Nanobody variants against a Pseudomonas DUF1652 domain-containing protein

The starting design is a 126-residue nanobody that lays its CDR3 loop along a strand of its target, a DUF1652 domain-containing protein from Pseudomonas, while CDR1 rests against a helix.

Target sequence: MPAGELVRQLEAAFLPWLCRCQITHEDALVMRISDPANGDVLLQILGKPRASLSTTADLQRFVLQLRQELHEQVRLGEIRPGA

Starting design: QVQLQESGGGLVQPGSSLRLSCAASGFTFSLYNMHWVRQAPGKGPEWVSIITGENGATNYATSVKGRFSISRDNPSKTLYLQMNSLRPEDSAVYYCARDRVMTIGFYIGHNELAYRGQGTQVTVSS

Backbone model:
């Protein structure tokens, strides 16, 4: 998957939480998901190889796992509801 | 609800080995970095070891490197600490802990830790 398309899909996948991400010189994903109301960091990626998300299925599985965990954190009262 | 339960401690002689276990529930275990922290009587908490969620990378405090080994079994949601060549200064309550913020990828420092169990006592005495 092209780097620009990967970033666009990731930044859209977590609304209304703010997702900012980029691909580094080393072709690695750096990403933060935060609460736009207060800036709290809810989840971060510090250097995941872009190649580990090479297929649409890999990306969707990854996104689903992260979304499920964020929903669980809302349910447990650890973070505020996103929407 | 996040739950962590440590076990496997005991009273042993110097030079002995012990294996600690930590049963986890209430979160997606495989996504989180996990840690061991220990607290000796009258001292603050001391970080011992980390194992990352995604790729299983490990790191250790200098005081235990070469003697302790952290591992995890994601299907059973269990964290382990193999402690070899135990010394009296290893005596402490050992806790497993999770990163407060889900963090993917290996990093040099330690994130703020949250959620620990009741601990398991390790006493090394001659």
């Amino acid at each position: 998957m092209p780097a620009g398309e990967l970033v666009r899909q990731l930044e859209a996948a977590f609304l209304p939480w703010l997702c900012r991400c980029q691909i580094t010189h080393e072709d690695a994903l750096v990403m933060r998901i935060s609460d736009p109301a207060n800036g709290d960091v809810l989840l971060q990626i510090l250097g995941k190889p872009r190649a580990s998300l090479s297929t649409t299925a890999d990306l969707q599985r990854f996104v689903l796992q992260l979304r499920q965990e964020l929903h669980e954190q809302v349910r447990l009262g650890e973070i505020r509801p996103g929407a | 609800q996040v739950q962590l339960q440590e076990s496997g401690g005991g009273l042993v002689q110097p030079g002995s080995s012990l294996r600690l276990s930590c049963a986890a529930s209430g979160f997606t275990f495989s996504l989180y970095n996990m840690h061991w922290v220990r607290q000796a009587p009258g001292k603050g908490p001391e970080w011992v070891s980390i194992i990352t969620g995604e790729n299983g990378a490990t790191n250790y405090a200098t005081s235990v490197k070469g003697r302790f080994s952290i591992s995890r079994d994601n299907p059973s949601k269990t964290l382990y600490l193999q402690m070899n060549s135990l010394r009296p200064e290893d005596s402490a309550v050992y806790y497993c802990a999770r990163d407060r913020v889900m963090t993917i990828g290996f990093y040099i420092g330690h994130n703020e830790l949250a959620y620990r169990g009741q601990g398991t006592q390790v006493t090394v005495s001659s």

All structures and binding effects here are model predictions, so experiments might show something different. Numbering is sequential along each chain and follows no antibody scheme.

Binder residues 101 to 104 cover target V41, L43, I45, L46 and F62, pairing backbone to backbone with Q44 and L46. Binder T28, L31 and Y32 meet the target helix at Q65, E69 and Q73, while binder E54 and R98 form salt bridges with target K48 and E78. Every mutation is in the binder and is made on the template, meaning the best design so far.

Q: What does M102L in CDR3 do to the starting design?

A: It gives a large predicted gain and becomes the template. Leucine keeps methionine's packing on target L43 and backbone hydrogen bond with Q44, but no longer reaches E69. Binder R98 also loses its salt bridge. The shorter, branched side chain may fit beside the strand with less flexibility to give up.

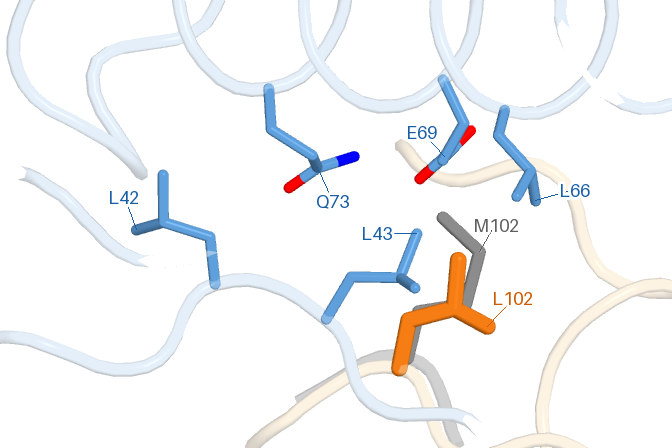
M102L, with the old side chain gray, the new one orange, and target residues including L43 and E69 blue. The close-ups each come from a single predicted structure, whose polar contacts are dashed; the description keeps to bonds found in a majority of the models.

Q: How does V101F fare next door?

A: Predicted binding is much weaker. Valine sits against target V41 and L43, whereas the phenylalanine design cannot be placed reliably. The ring is probably too bulky for this hydrophobic patch.

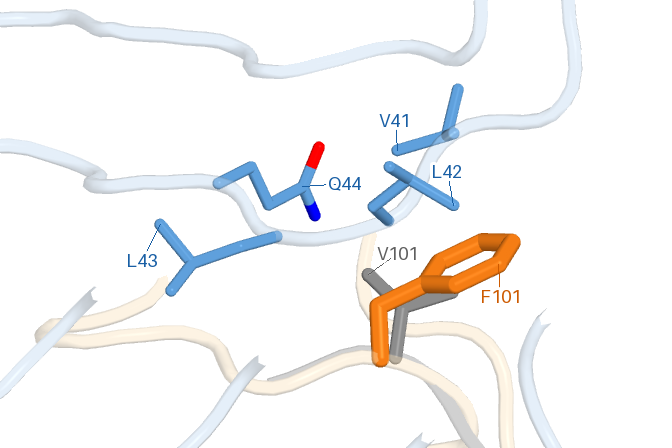
V101F beside target V41, L42, L43 and Q44.

Q: What follows from F27H+L31N in CDR1?

A: The pair brings a large predicted loss. In the template, F27 only grazes target E69 and Q73, while L31 lies against Q65 and E69. The variant has no dependable pose, and the two mutations' effects cannot be separated.

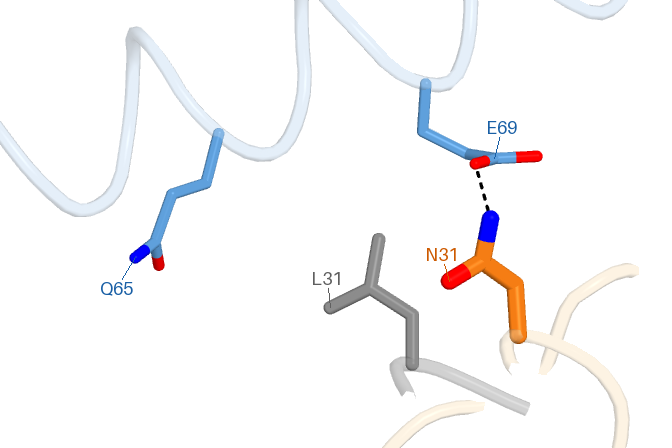
L31N near target Q65 and E69.

Q: What happens with L102T?

A: Predicted binding falls sharply, and the binder's position becomes uncertain. Threonine is smaller and more polar than leucine, so it probably covers target L43 poorly.

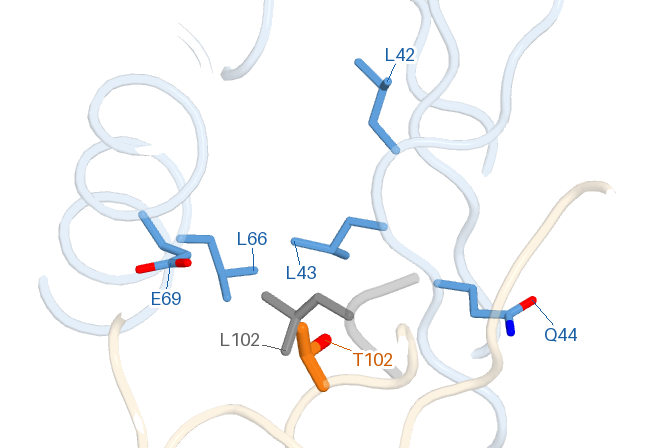
L102T laid onto the earlier design's pose, near target L43, Q44 and L66.

Q: And with L31H+L102T?

A: This too is a large predicted loss, with no trustworthy pose. The design replaces the leucines that lie on target Q65, E69 and L43. Since L102T alone does comparable harm, little can be concluded about histidine.

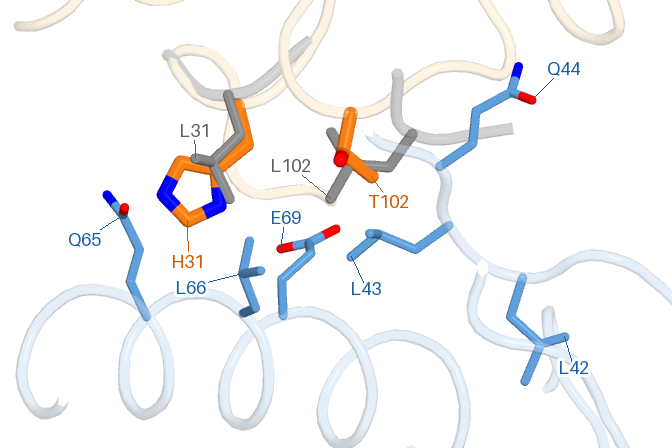
L31H+L102T laid onto the earlier design's pose, near target L43, Q65 and E69.

Q: What does L31Q do by itself?

A: It makes predicted binding far weaker, and no clear binding arrangement emerges. Target Q65 and E69 have polar tips but nonpolar stems, which leucine may cover better than glutamine can.

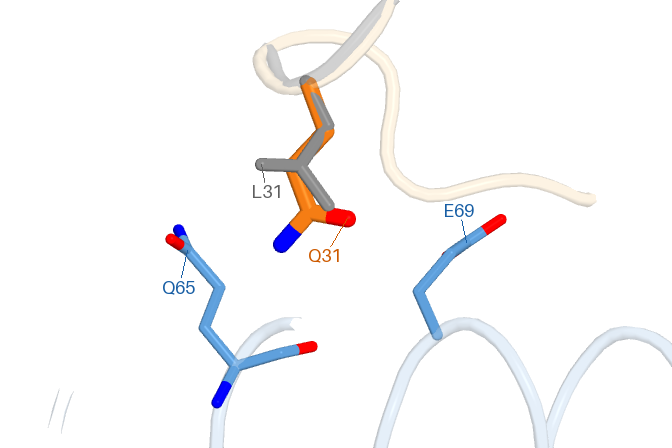
L31Q laid onto the earlier design's pose, beside target Q65 and E69.

Q: How does F27R+Y107F compare with the template?

A: Predicted binding is weaker. R27 forms a salt bridge with target E72, and F107 rests on target L46 as tyrosine does. Among other shifts, binder T28 trades its backbone hydrogen bond to target E69 for packing. An exposed salt bridge may not repay that rearrangement, though neither mutation is tested alone.

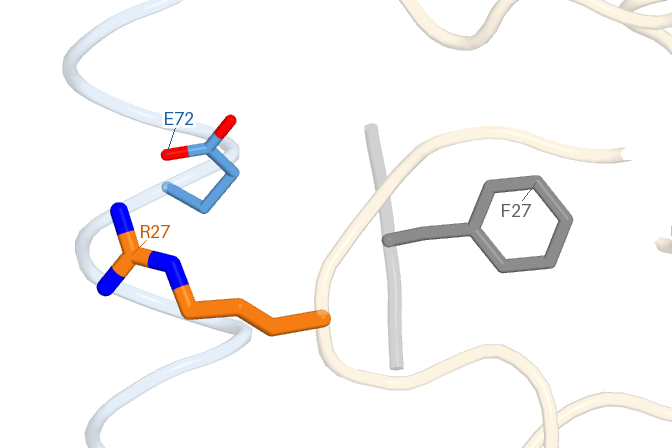
F27R and target E72, with the old binder laid onto the new pose.

Q: What is the effect of I104Q?

A: The result is a predicted loss. The backbone hydrogen bonds with target Q44 and L46 survive, but the side chain now leans on target I45 instead of F62. A polar amide is likely a poorer partner than isoleucine for these hydrophobic residues.

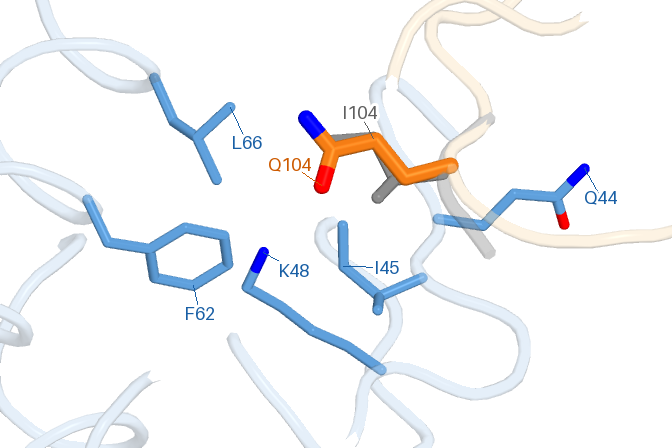
I104Q among target I45, F62 and L66.

Q: Does T28R change predicted binding?

A: Yes, predicted binding weakens. Threonine hydrogen-bonds to target E69 through both backbone and side chain. Arginine replaces these bonds with a salt bridge, and binder I104 loses contact with target F62. The short threonine may hold the loop in a better position, despite arginine's complementary charge.

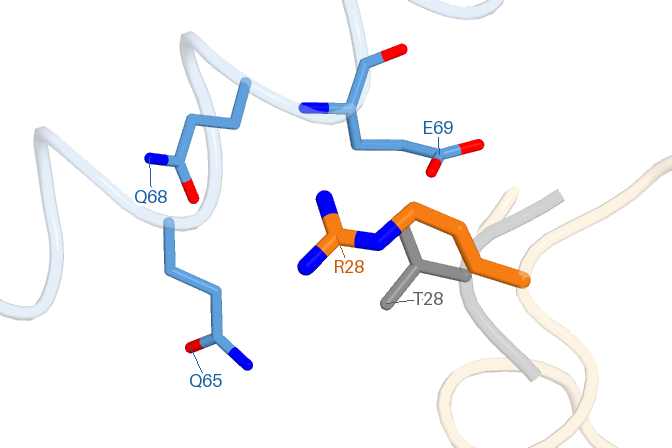
T28R beside target Q65, Q68 and E69.

Q: Where does Y32L+Y107F rank?

A: It ranks below the template, a predicted loss. Leucine gives up Y32's hydrogen bond and packing with target E69, while F107 stays on target L46. Binder I104 again leaves target F62. Losing the bond to E69 is a plausible cause, but Y107F may contribute.

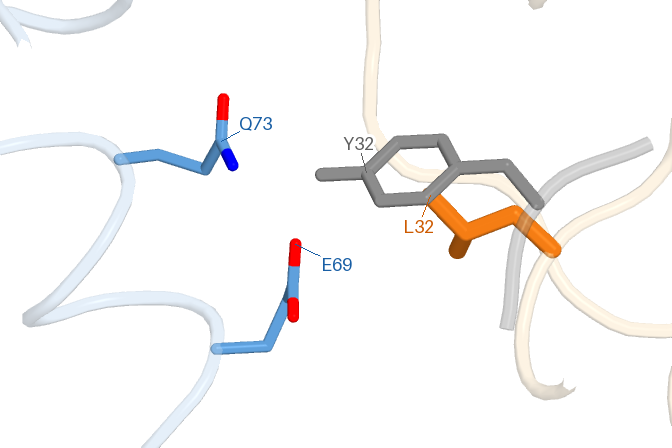
Y32L near target E69 and Q73.

Q: What comes of F27M+F106W?

A: Predicted binding is stronger, and both mutations join M102L in the template. M27, like phenylalanine, only brushes target E69 and Q73. F106 has a backbone hydrogen bond with target G47 and lies against G47 and P49, whereas W106 makes no lasting contact. These contacts do not explain the gain, and neither mutation can be credited alone.

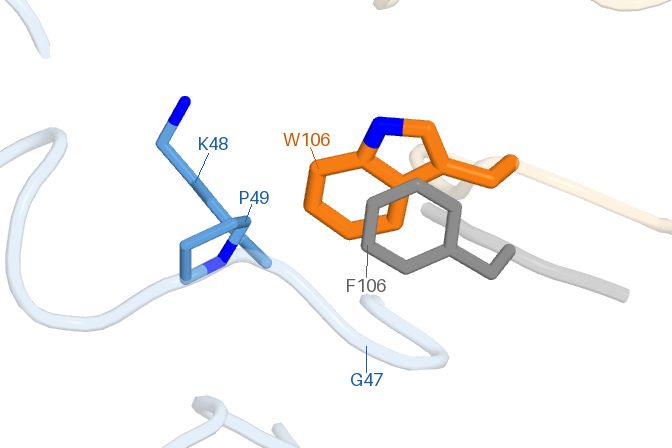
F106W with target G47, K48 and P49.

Q: How does this template respond to G26I+T103S?

A: It suffers a large predicted loss, leaving no reliable pose. In the template, G26's backbone bonds to target Q73, and T103 hydrogen-bonds to target Q44 while touching Q44 and L46. Isoleucine may strain a backbone shape that glycine allows, or serine may miss threonine's methyl group, or both.

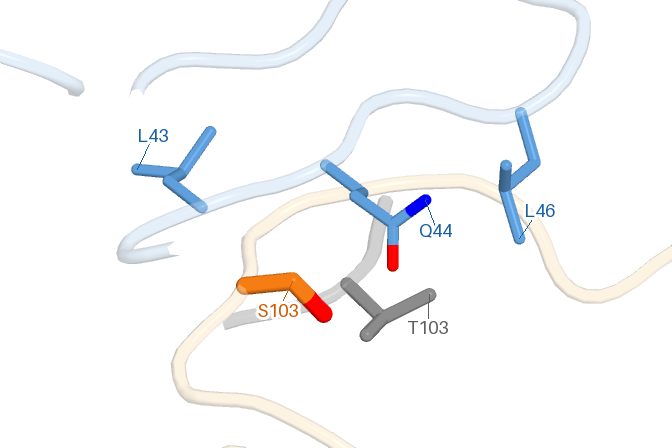
T103S beside target L43, Q44 and L46.

Q: What about L102P?

A: Predicted binding is much weaker. Proline retains both the packing on target L43 and the backbone bond with Q44, so the contacts offer no clear reason. Its ring may constrain the backbone unfavorably along the target strand.

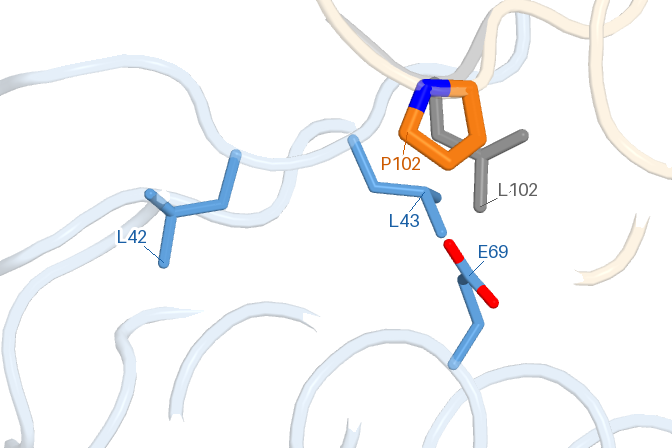
L102P near target L42, L43 and E69.

Q: What does L102M, a return to the starting residue, do?

A: It causes a large predicted loss. Methionine keeps the contacts with target L43 and Q44 and reaches E69 again. The preference for leucine thus holds with M27 and W106 present.

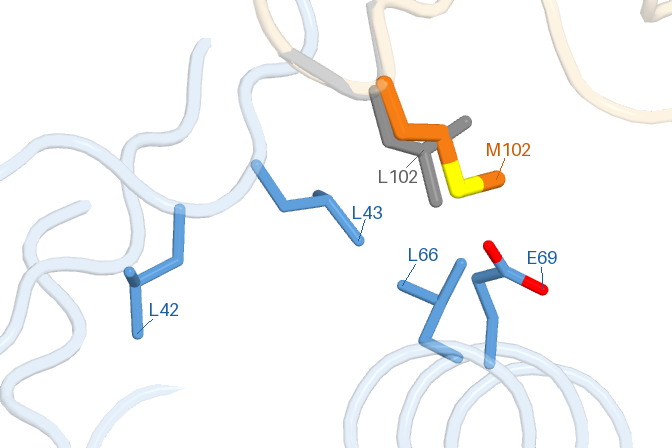
L102M among target L43, L66 and E69.

Q: How does Y107P fare?

A: It yields a predicted gain and is carried into the template. Both tyrosine and proline only skim target L46 here, so direct contact does not account for it. Proline may help hold CDR3 in its binding shape.

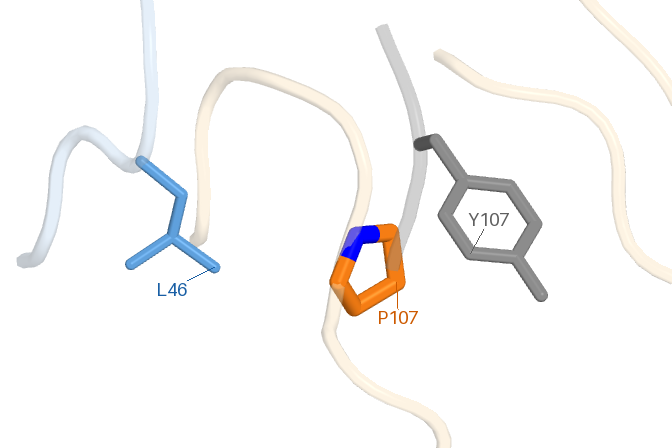
Y107P and target L46, with the old binder laid onto the new pose.

Q: What results from L102Y?

A: Predicted binding drops steeply. Tyrosine keeps leucine's contacts, adds packing on target L66 and E69, and hydrogen-bonds to Q65. However, binder G26 and T28 lose their backbone bonds to target Q73 and E69, and binder V2 leaves target E78. The large ring may nudge CDR1 away from the helix.

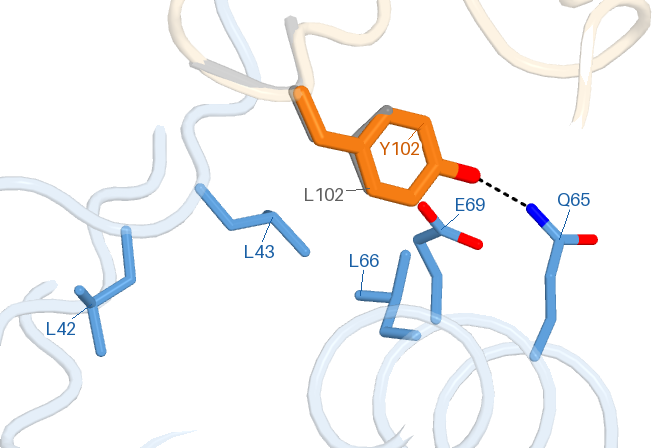
L102Y among target L43, Q65, L66 and E69.

The best design overall is F27M+M102L+F106W+Y107P, with a confidently modelled interface and far stronger predicted binding than the start.

Final design: QVQLQESGGGLVQPGSSLRLSCAASGMTFSLYNMHWVRQAPGKGPEWVSIITGENGATNYATSVKGRFSISRDNPSKTLYLQMNSLRPEDSAVYYCARDRVLTIGWPIGHNELAYRGQGTQVTVSS

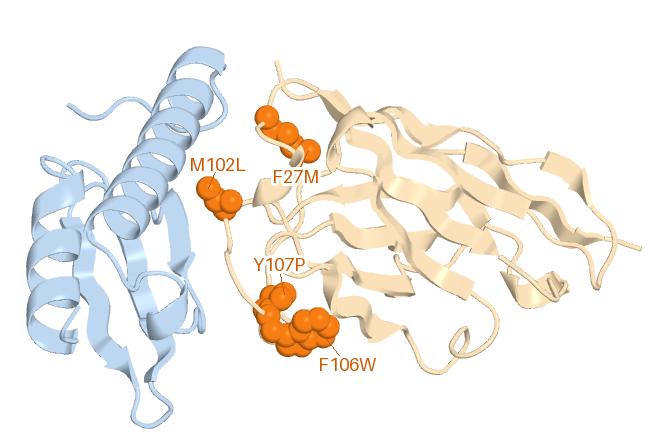
The final complex, with the target pale blue, the binder pale orange, and the side chains of F27M+M102L+F106W+Y107P as orange spheres.

Against this target, the predictions favor a CDR3 that pairs its backbone with target Q44 and L46 and presents compact, mostly hydrophobic side chains. Leucine at binder position 102, on target L43, is the clearest preference, well ahead of methionine, threonine, proline and tyrosine. Around it, the favored binder keeps a small V101, a nonpolar I104 reaching target F62, and T103 bonding to target Q44. Proline is favored at 107, while M27 and W106 are supported only as a pair.

Along the target helix, the predictions favor a hydrophobic binder L31, with T28 and Y32 hydrogen-bonding to target E69 and G26 to target Q73, although G26, Y32 and T103 are changed only alongside other mutations. They disfavor aromatic bulk at binder 101 or 102, polar replacements at 31, 102 or 104, and new salt bridges that come at the cost of CDR1's backbone hydrogen bonds.